# Minibinder design against N-alpha-acetyltransferase 40

The target is N-alpha-acetyltransferase 40 from an unclassified Peniophora.

Target sequence: MDIPRTMQGSNASYALQVAKATELTDSDRESIYSLWEANMKDFYMQSTSQPFNPTEKREELFHPDSRFIVYRSGEDLSSTLAAYSMFRFDFEEDELVVYCYELQISKEHQRQGLGRSLMKTLLALKQKWSMKKVMLTVFKANQSAISFYQSIGFTLDLYAGSPDYEDEEDYILMAHEGEELK

Starting binder sequence: ERREEREEEARARLEYLRERFAALIREAAREFGYDGDDDSEEFRDRLEQIREQFRQEFLAVADILFDELR

Co-folded model of the target and the binder:
């Protein structure tokens, strides 16, 4: 499946960048971390299961296995980070999966279809290589993200052992096993 | 065409790796858990060794899979 290299928003165009973690510049790493912190710090600070730890998050984000799909506003090298997904190819119950570690959209660029486009790309990889699913972990407190994932066809991943919404854990696992986003 | 050959090679490598590691898992099950008891520490250690071996060999292919986006 071909993946568009540009997208048009209401008042910006977005260019696609794909990179392994090892190909990112220091400037890239800082902008990626900063967007994560801006969007996620409060969820981690309120979490009982996941402490807010910048050092550990940087190690996770920029691990050699990490792969990035990035949208930048504009098409030149001075473009601003608009959105990204970080994922890894991984195993779940002896099956290959696309594990989405992060989906981060800058607040200034929300509601432009970037999140759907990033997730469509992950699903296309899963389809292309006959992997089992795209899967992710999401805080229960992050109802906006849960609603978004449900709207594009993600469901509770009971095979991965997800806690239920009523369980005490502060997170759930979600997955998409289908051919297309909803 | 050159892209199609890389894709076909990557699919073949993935199929080979999946089949080989399924066979290794079945052999480990025969050695340690014929009666269906897979709680033994030795069996879990063997499975983790098989998983780590597969992960290392998969990493050799992972770049080809990701290059589909380039």
């Amino acid at each position: 499946m071909d993946i568009p290299r540009t997208m048009q928003g209401s008042n910006a165009s977005y260019a696609l960048q794909v990179a392994k973690a090892t190909e990112l510049t220091d400037s890239d790493r800082e902008s990626i971390y900063s967007l994560w912190e801006a969007n996620m710090k409060d969820f981690y600070m309120q979490s009982t299961s996941q402490p807010f730890n910048p050092t550990e998050k940087r190690e996770e984000l920029f691990h050699p296995d990490s792969r990035f799909i990035v949208y930048r506003s504009g098409e030149d090298l001075s473009s601003t980070l608009a959105a990204y997904s970080m994922f890894r190819f991984d195993f779940e119950e002896d099956e290959l999966v696309v594990y989405c570690y992060e989906l981060q959209i800058s607040k200034e660029h929300q509601r432009q279809g970037l999140g759907r486009s990033l997730m469509k790309t992950l699903l296309a990889l899963k389809q292309k290589w006959s992997m089992k699913k795209v899967m992710l972990t999401v805080f229960k407190a992050n109802q906006s993200a849960i609603s978004f994932y449900q709207s594009i066809g993600f469901t509770l991943d009971l095979y991965a052992g997800s806690p239920d919404y009523e369980d005490e854990e502060d997170y759930i696992l979600m997955a998409h096993e289908g051919e297309e986003l909803k | 065409e050159r892209r199609e050959e890389r894709e076909e090679e990557a699919r073949a490598r993935l199929e080979y790796l999946r089949e080989r590691f399924a066979a290794l898992i079945r052999e480990a099950a025969r050695e340690f858990g014929y009666d269906g008891d897979d709680d033994s520490e030795e069996f879990r250690d063997r499975l983790e060794q098989i998983r780590e071996q597969f992960r290392q060999e998969f990493l050799a292919v992972a770049d080809i899979l990701f290059d589909e986006l380039r």

All structures and outcomes here are computed predictions, and none has been tested experimentally.

Round 1. Once L69E is introduced, the binder is predicted to bind far more weakly than its parent, the starting design. On helix 2, L69 lies against target I3, V18, I69, T121 and L125, while the variant cannot be placed reliably on the target. Burying a carboxylate in this largely nonpolar patch is probably too costly. L69 stays.

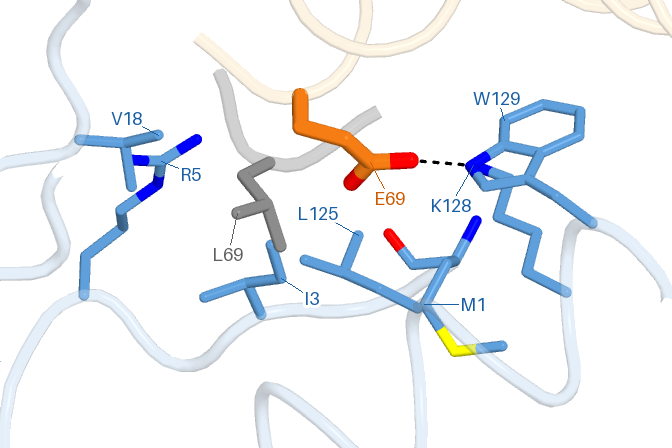
L69E near target I3, V18 and L125, with the old side chain gray, the new one orange and target residues blue. Here and below, any dashes link polar atoms that lie close in one sampled model; the text counts only contacts that most of the models share.

Round 2. The L69F and R70Y variant is predicted to show weaker binding than the parent. F69 reaches target M1 but loses target V18, I69 and a backbone hydrogen bond to R5. At the binder's tip, Y70 trades a salt bridge with target E23 for contact with V18. Either replacement could be responsible, and neither is kept.

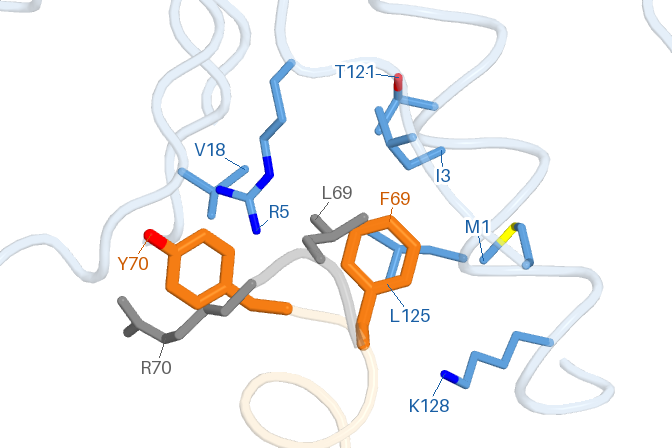
L69F and R70Y with target M1, I3, V18 and L125.

Round 3. The modelled interaction of the L59W variant keeps roughly the strength of the parent's. Leucine and tryptophan alike only graze target D65 from helix 2, so the larger ring seems to find little extra surface to cover. The parent is retained.

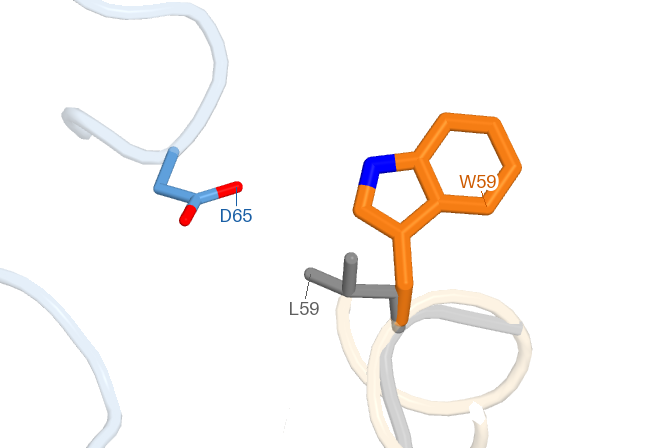
L59W beside target D65.

Round 4. The complex with the binder bearing D63F and F66W is predicted to be far looser than with the parent, and its arrangement is uncertain. In the parent's helix 2, D63 forms salt bridges with target K20 and R67, and F66 nestles among target V18, A19, K20, R67 and F87. Lost charge pairing, crowding by tryptophan or both could explain the drop. The pair is discarded.

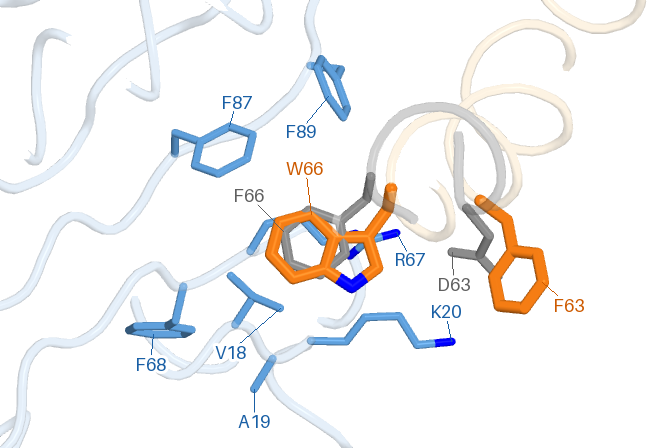
D63F and F66W among target V18, K20, R67 and F87.

Round 5. The L65V variant is expected to bind about as strongly as the parent. Valine on helix 2 still touches target F89 and W129, although the backbone hydrogen bond to W129 disappears. These aromatic rings apparently tolerate a smaller aliphatic neighbour, but the replacement is not adopted.

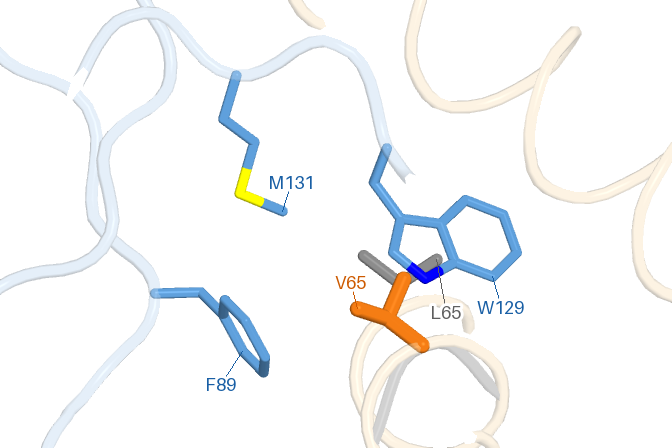
L65V with target F89, W129 and M131.

Round 6. With R11W and R18F introduced on helix 1, predicted binding becomes weaker. The parent's arginines donate hydrogen bonds to the target backbone, R11 at K128 and R18 at S130. W11 instead rests on target W129 and S130, and F18 on target L96, while binder E68 loses its salt bridge to target K128. The aromatic contacts seem not to repay the lost polar ones, though the two replacements cannot be judged separately. Both arginines stay.

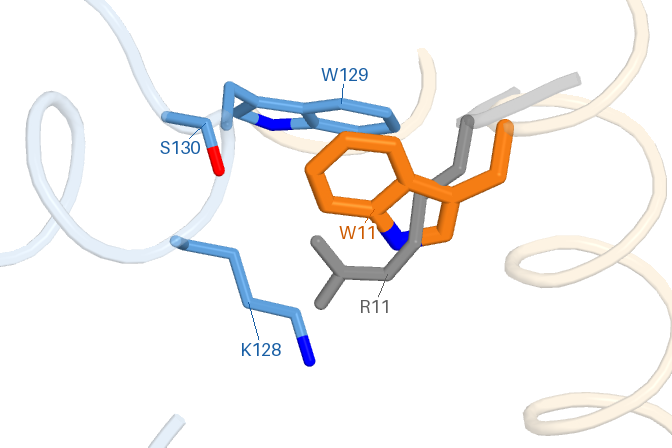
R11W beside target K128, W129 and S130.

Round 7. The R51Y variant is expected to show binding on par with the parent. R51 on helix 2 only brushes target F91, whereas tyrosine lies against it. Meanwhile, target L96 gains contact with binder L14 and loses it with binder F58. The added aromatic packing brings no evident benefit, and R51 remains.

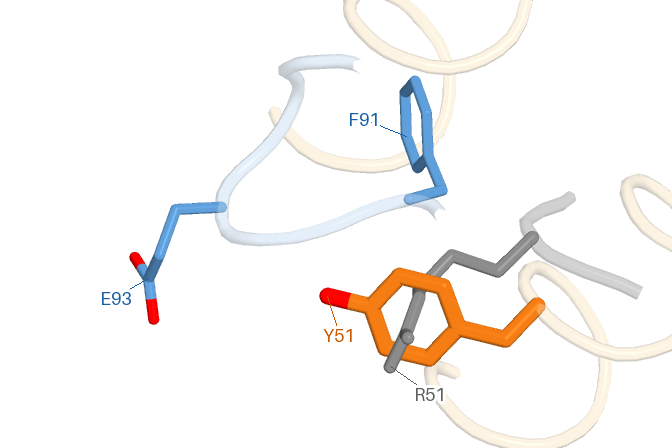
R51Y near target F91 and E93.

Round 8. The computed interaction of the L65V and L69F variant loses strength against the parent. Both new side chains keep their predecessors' packing partners, and V65 again lacks the hydrogen bond to target W129, so the contacts do not readily explain the decline. Since L65V alone is neutral, the phenylalanine is the likelier cause, at least in combination with valine. Neither is carried forward.

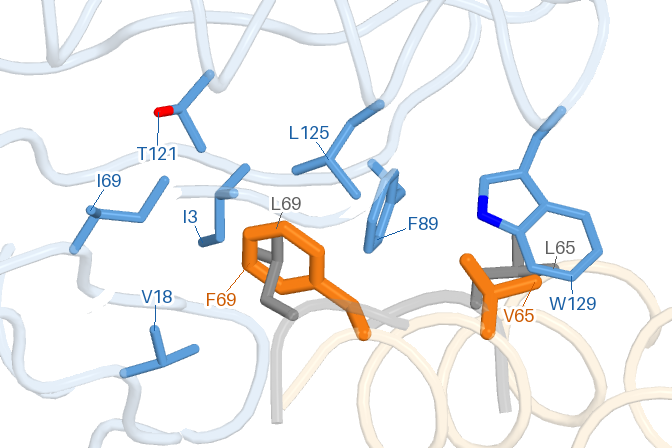
L65V and L69F with target I3, V18, F89, L125 and W129.

Round 9. The complex with the binder bearing F58L is predicted to be tighter than with the parent. F58 on helix 2 contacts target F89 and L96, and leucine keeps both while adding D90 and F91. Elsewhere, binder R18 reaches target L96, and target D94 gains contact with binder F21 and a salt bridge with binder R51. The smaller side chain may let both helices settle closer to this stretch of strand and loop. This variant becomes the parent.

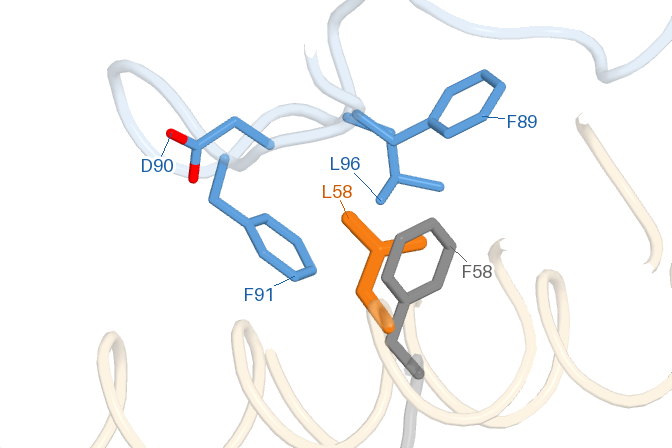
F58L among target F89, D90, F91 and L96.

Round 10. The A10K variant is expected to bind much less strongly than the new parent. Lysine on helix 1 touches target W129 as alanine does, but binder L65 loses its contact with target F89 and its hydrogen bond to W129. The salt bridge from binder R51 to target D94 also goes. A long, charged side chain may displace the binder where a methyl group fits easily. A10 stays.

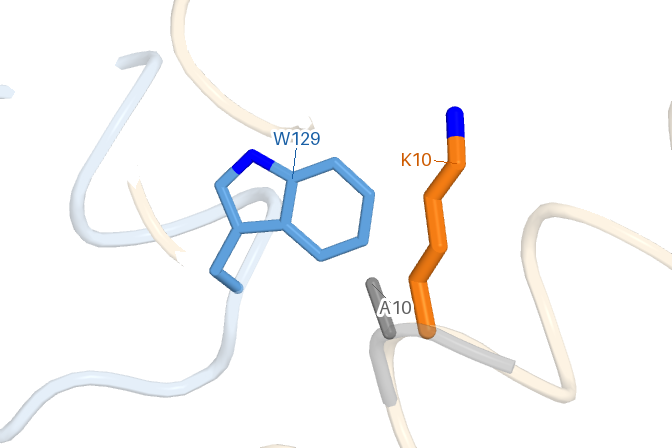
A10K beside target W129.

Round 11. Once F54I and L59S are introduced on helix 2, predicted binding becomes far tighter. I54 preserves the contact with target F91, and S59 forms a hydrogen bond with target D65, which the parent's leucine merely leans against. Target F91 also gains contact with binder R51 and a backbone hydrogen bond from binder R55, while losing binder L58. A hydroxyl plausibly suits the aspartate better than leucine or tryptophan does, but neither replacement is tested alone. Both enter the parent, joining F58L.

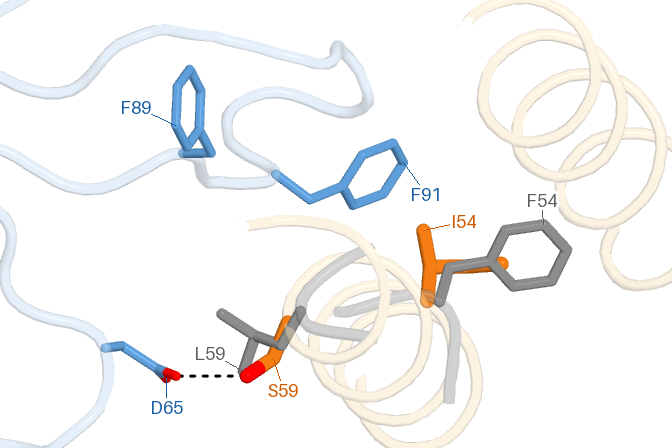
F54I and L59S with target D65, F89 and F91.

Round 12. The R11L and I64G variant is expected to show weaker binding than the parent. L11 still touches target W129 and removes a positive charge near target K128, but it gives up the hydrogen bond to that residue's backbone. Binder R18 also loses its bond to target S130. Binder position 64 hardly meets target W129 before or after, yet glycine could destabilize helix 2. Either replacement may contribute, and both are dropped.

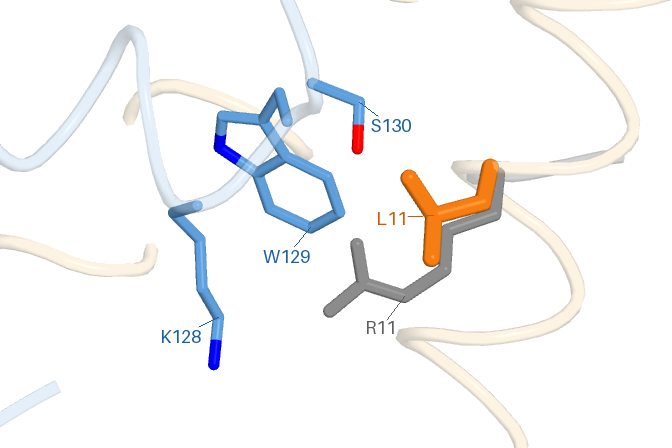
R11L near target K128, W129 and S130.

Round 13. The modelled interaction of the D63A and L65Y variant loses a great deal of strength against the parent, and no dependable bound structure emerges. Alanine cannot form the salt bridges to target K20 and R67, and tyrosine may be too bulky where L65 meets target F89 and W129. As in round 4, removing D63 accompanies a large drop, but a second replacement clouds the cause. The parent stands.

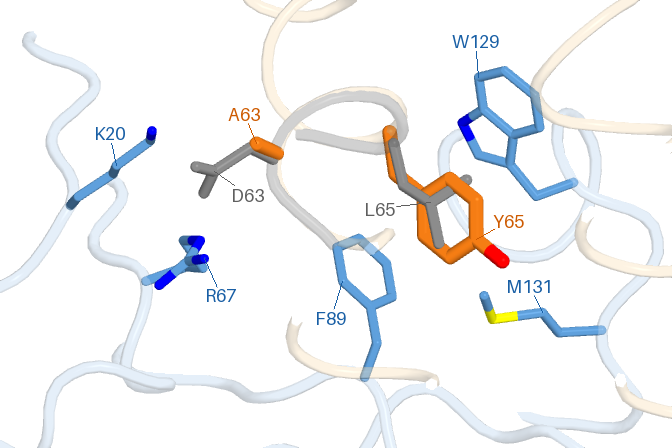
D63A and L65Y with target K20, R67, F89 and W129.

Round 14. The complex with the binder bearing R51Q and F66E is predicted to be far looser than with the parent. Q51 gives up packing against target F91 and the salt bridge to D94, and bonds to the F91 backbone instead. E66 pairs with target R67 but loses A19, K20 and F87. The new salt bridge probably cannot make up for a well-packed ring, although R51Q may share the cost. Neither is kept.

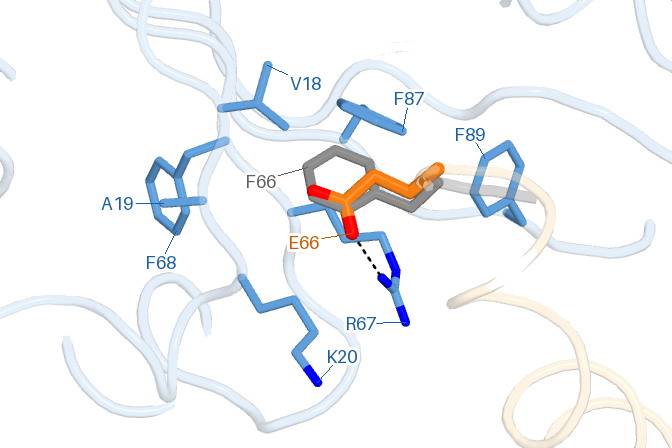
F66E among target V18, A19, K20, R67 and F87.

Round 15. The A62S and L69F variant is expected to bind about as strongly as the parent. On helix 2, serine makes only glancing contact with target R67 and F89, as alanine does. F69 leaves target M1, R5, V18 and I69 and picks up A124 and K128, while binder R70 gains a hydrogen bond to the target V18 backbone. These gains may offset the losses, so phenylalanine appears tolerable in this setting. The parent is unchanged.

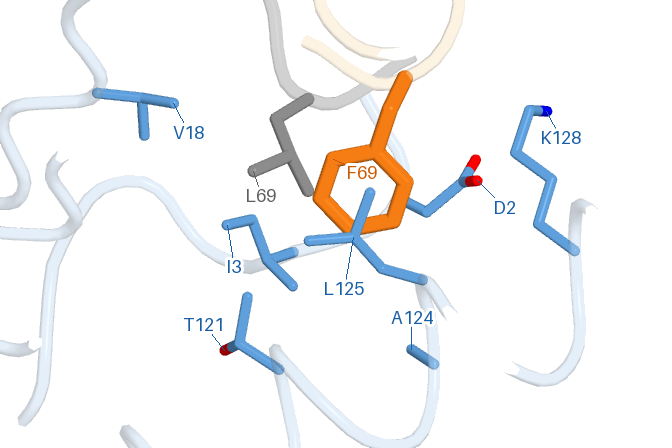
L69F with target I3, T121, A124, L125 and K128.

Round 16. Once F66M is introduced, predicted binding becomes weaker. Methionine keeps target R67 and F87 and adds F89 and L125, but loses the strand residues V18, A19 and K20. Nonpolar character alone seems insufficient here, and the flat phenyl ring probably fills the site better than a flexible chain. F66 stays.

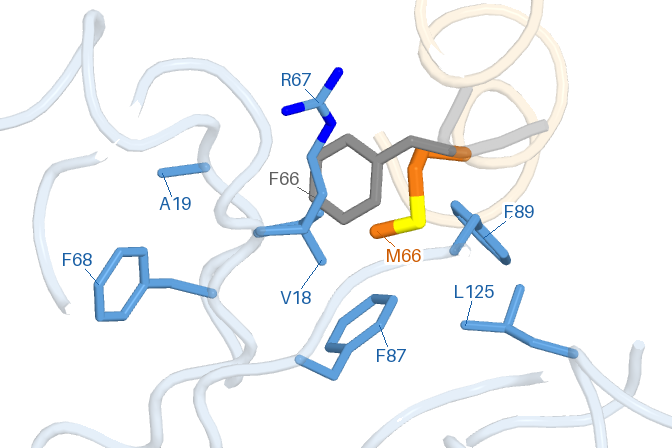
F66M among target V18, R67, F87, F89 and L125.

The best design overall comes from round 11. It carries F54I, F58L and L59S and is predicted to bind far more strongly than the starting binder.

Final sequence: ERREEREEEARARLEYLRERFAALIREAAREFGYDGDDDSEEFRDRLEQIREQIRQELSAVADILFDELR

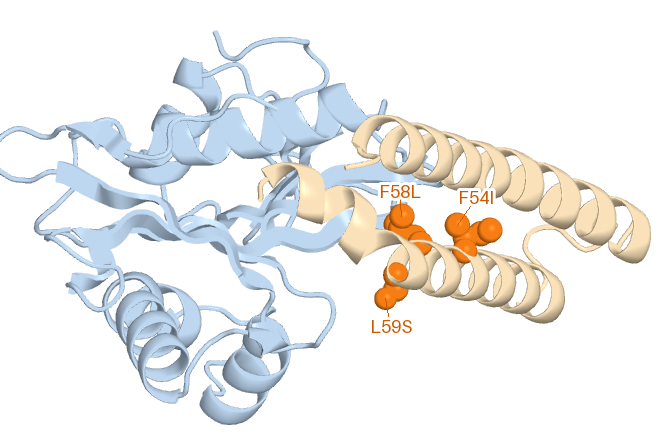
The final complex, with the target pale blue, the binder pale orange and the F54I, F58L and L59S side chains as orange spheres.

The predictions favor a binder with closely sized nonpolar side chains along helix 2. These are phenylalanine at 66 for the site around target V18, R67 and F87, leucine at 69 for target I3, V18 and L125, and leucine or valine at 65 for target F89 and W129. Leucine is preferred to phenylalanine at 58, and isoleucine at 54 with serine at 59 is favored as a pair, facing target F91 and D65 respectively.

The favored designs also keep a small A10 against target W129 and several polar links. Binder D63 pairs with target K20 and R67, and binder R11 and R18 bond to the target backbone, although the evidence for these three comes only from paired replacements. The predictions argue against glutamate at binder position 69, lysine at 10 and methionine at 66. New aromatic side chains bring no predicted gain in any variant tried.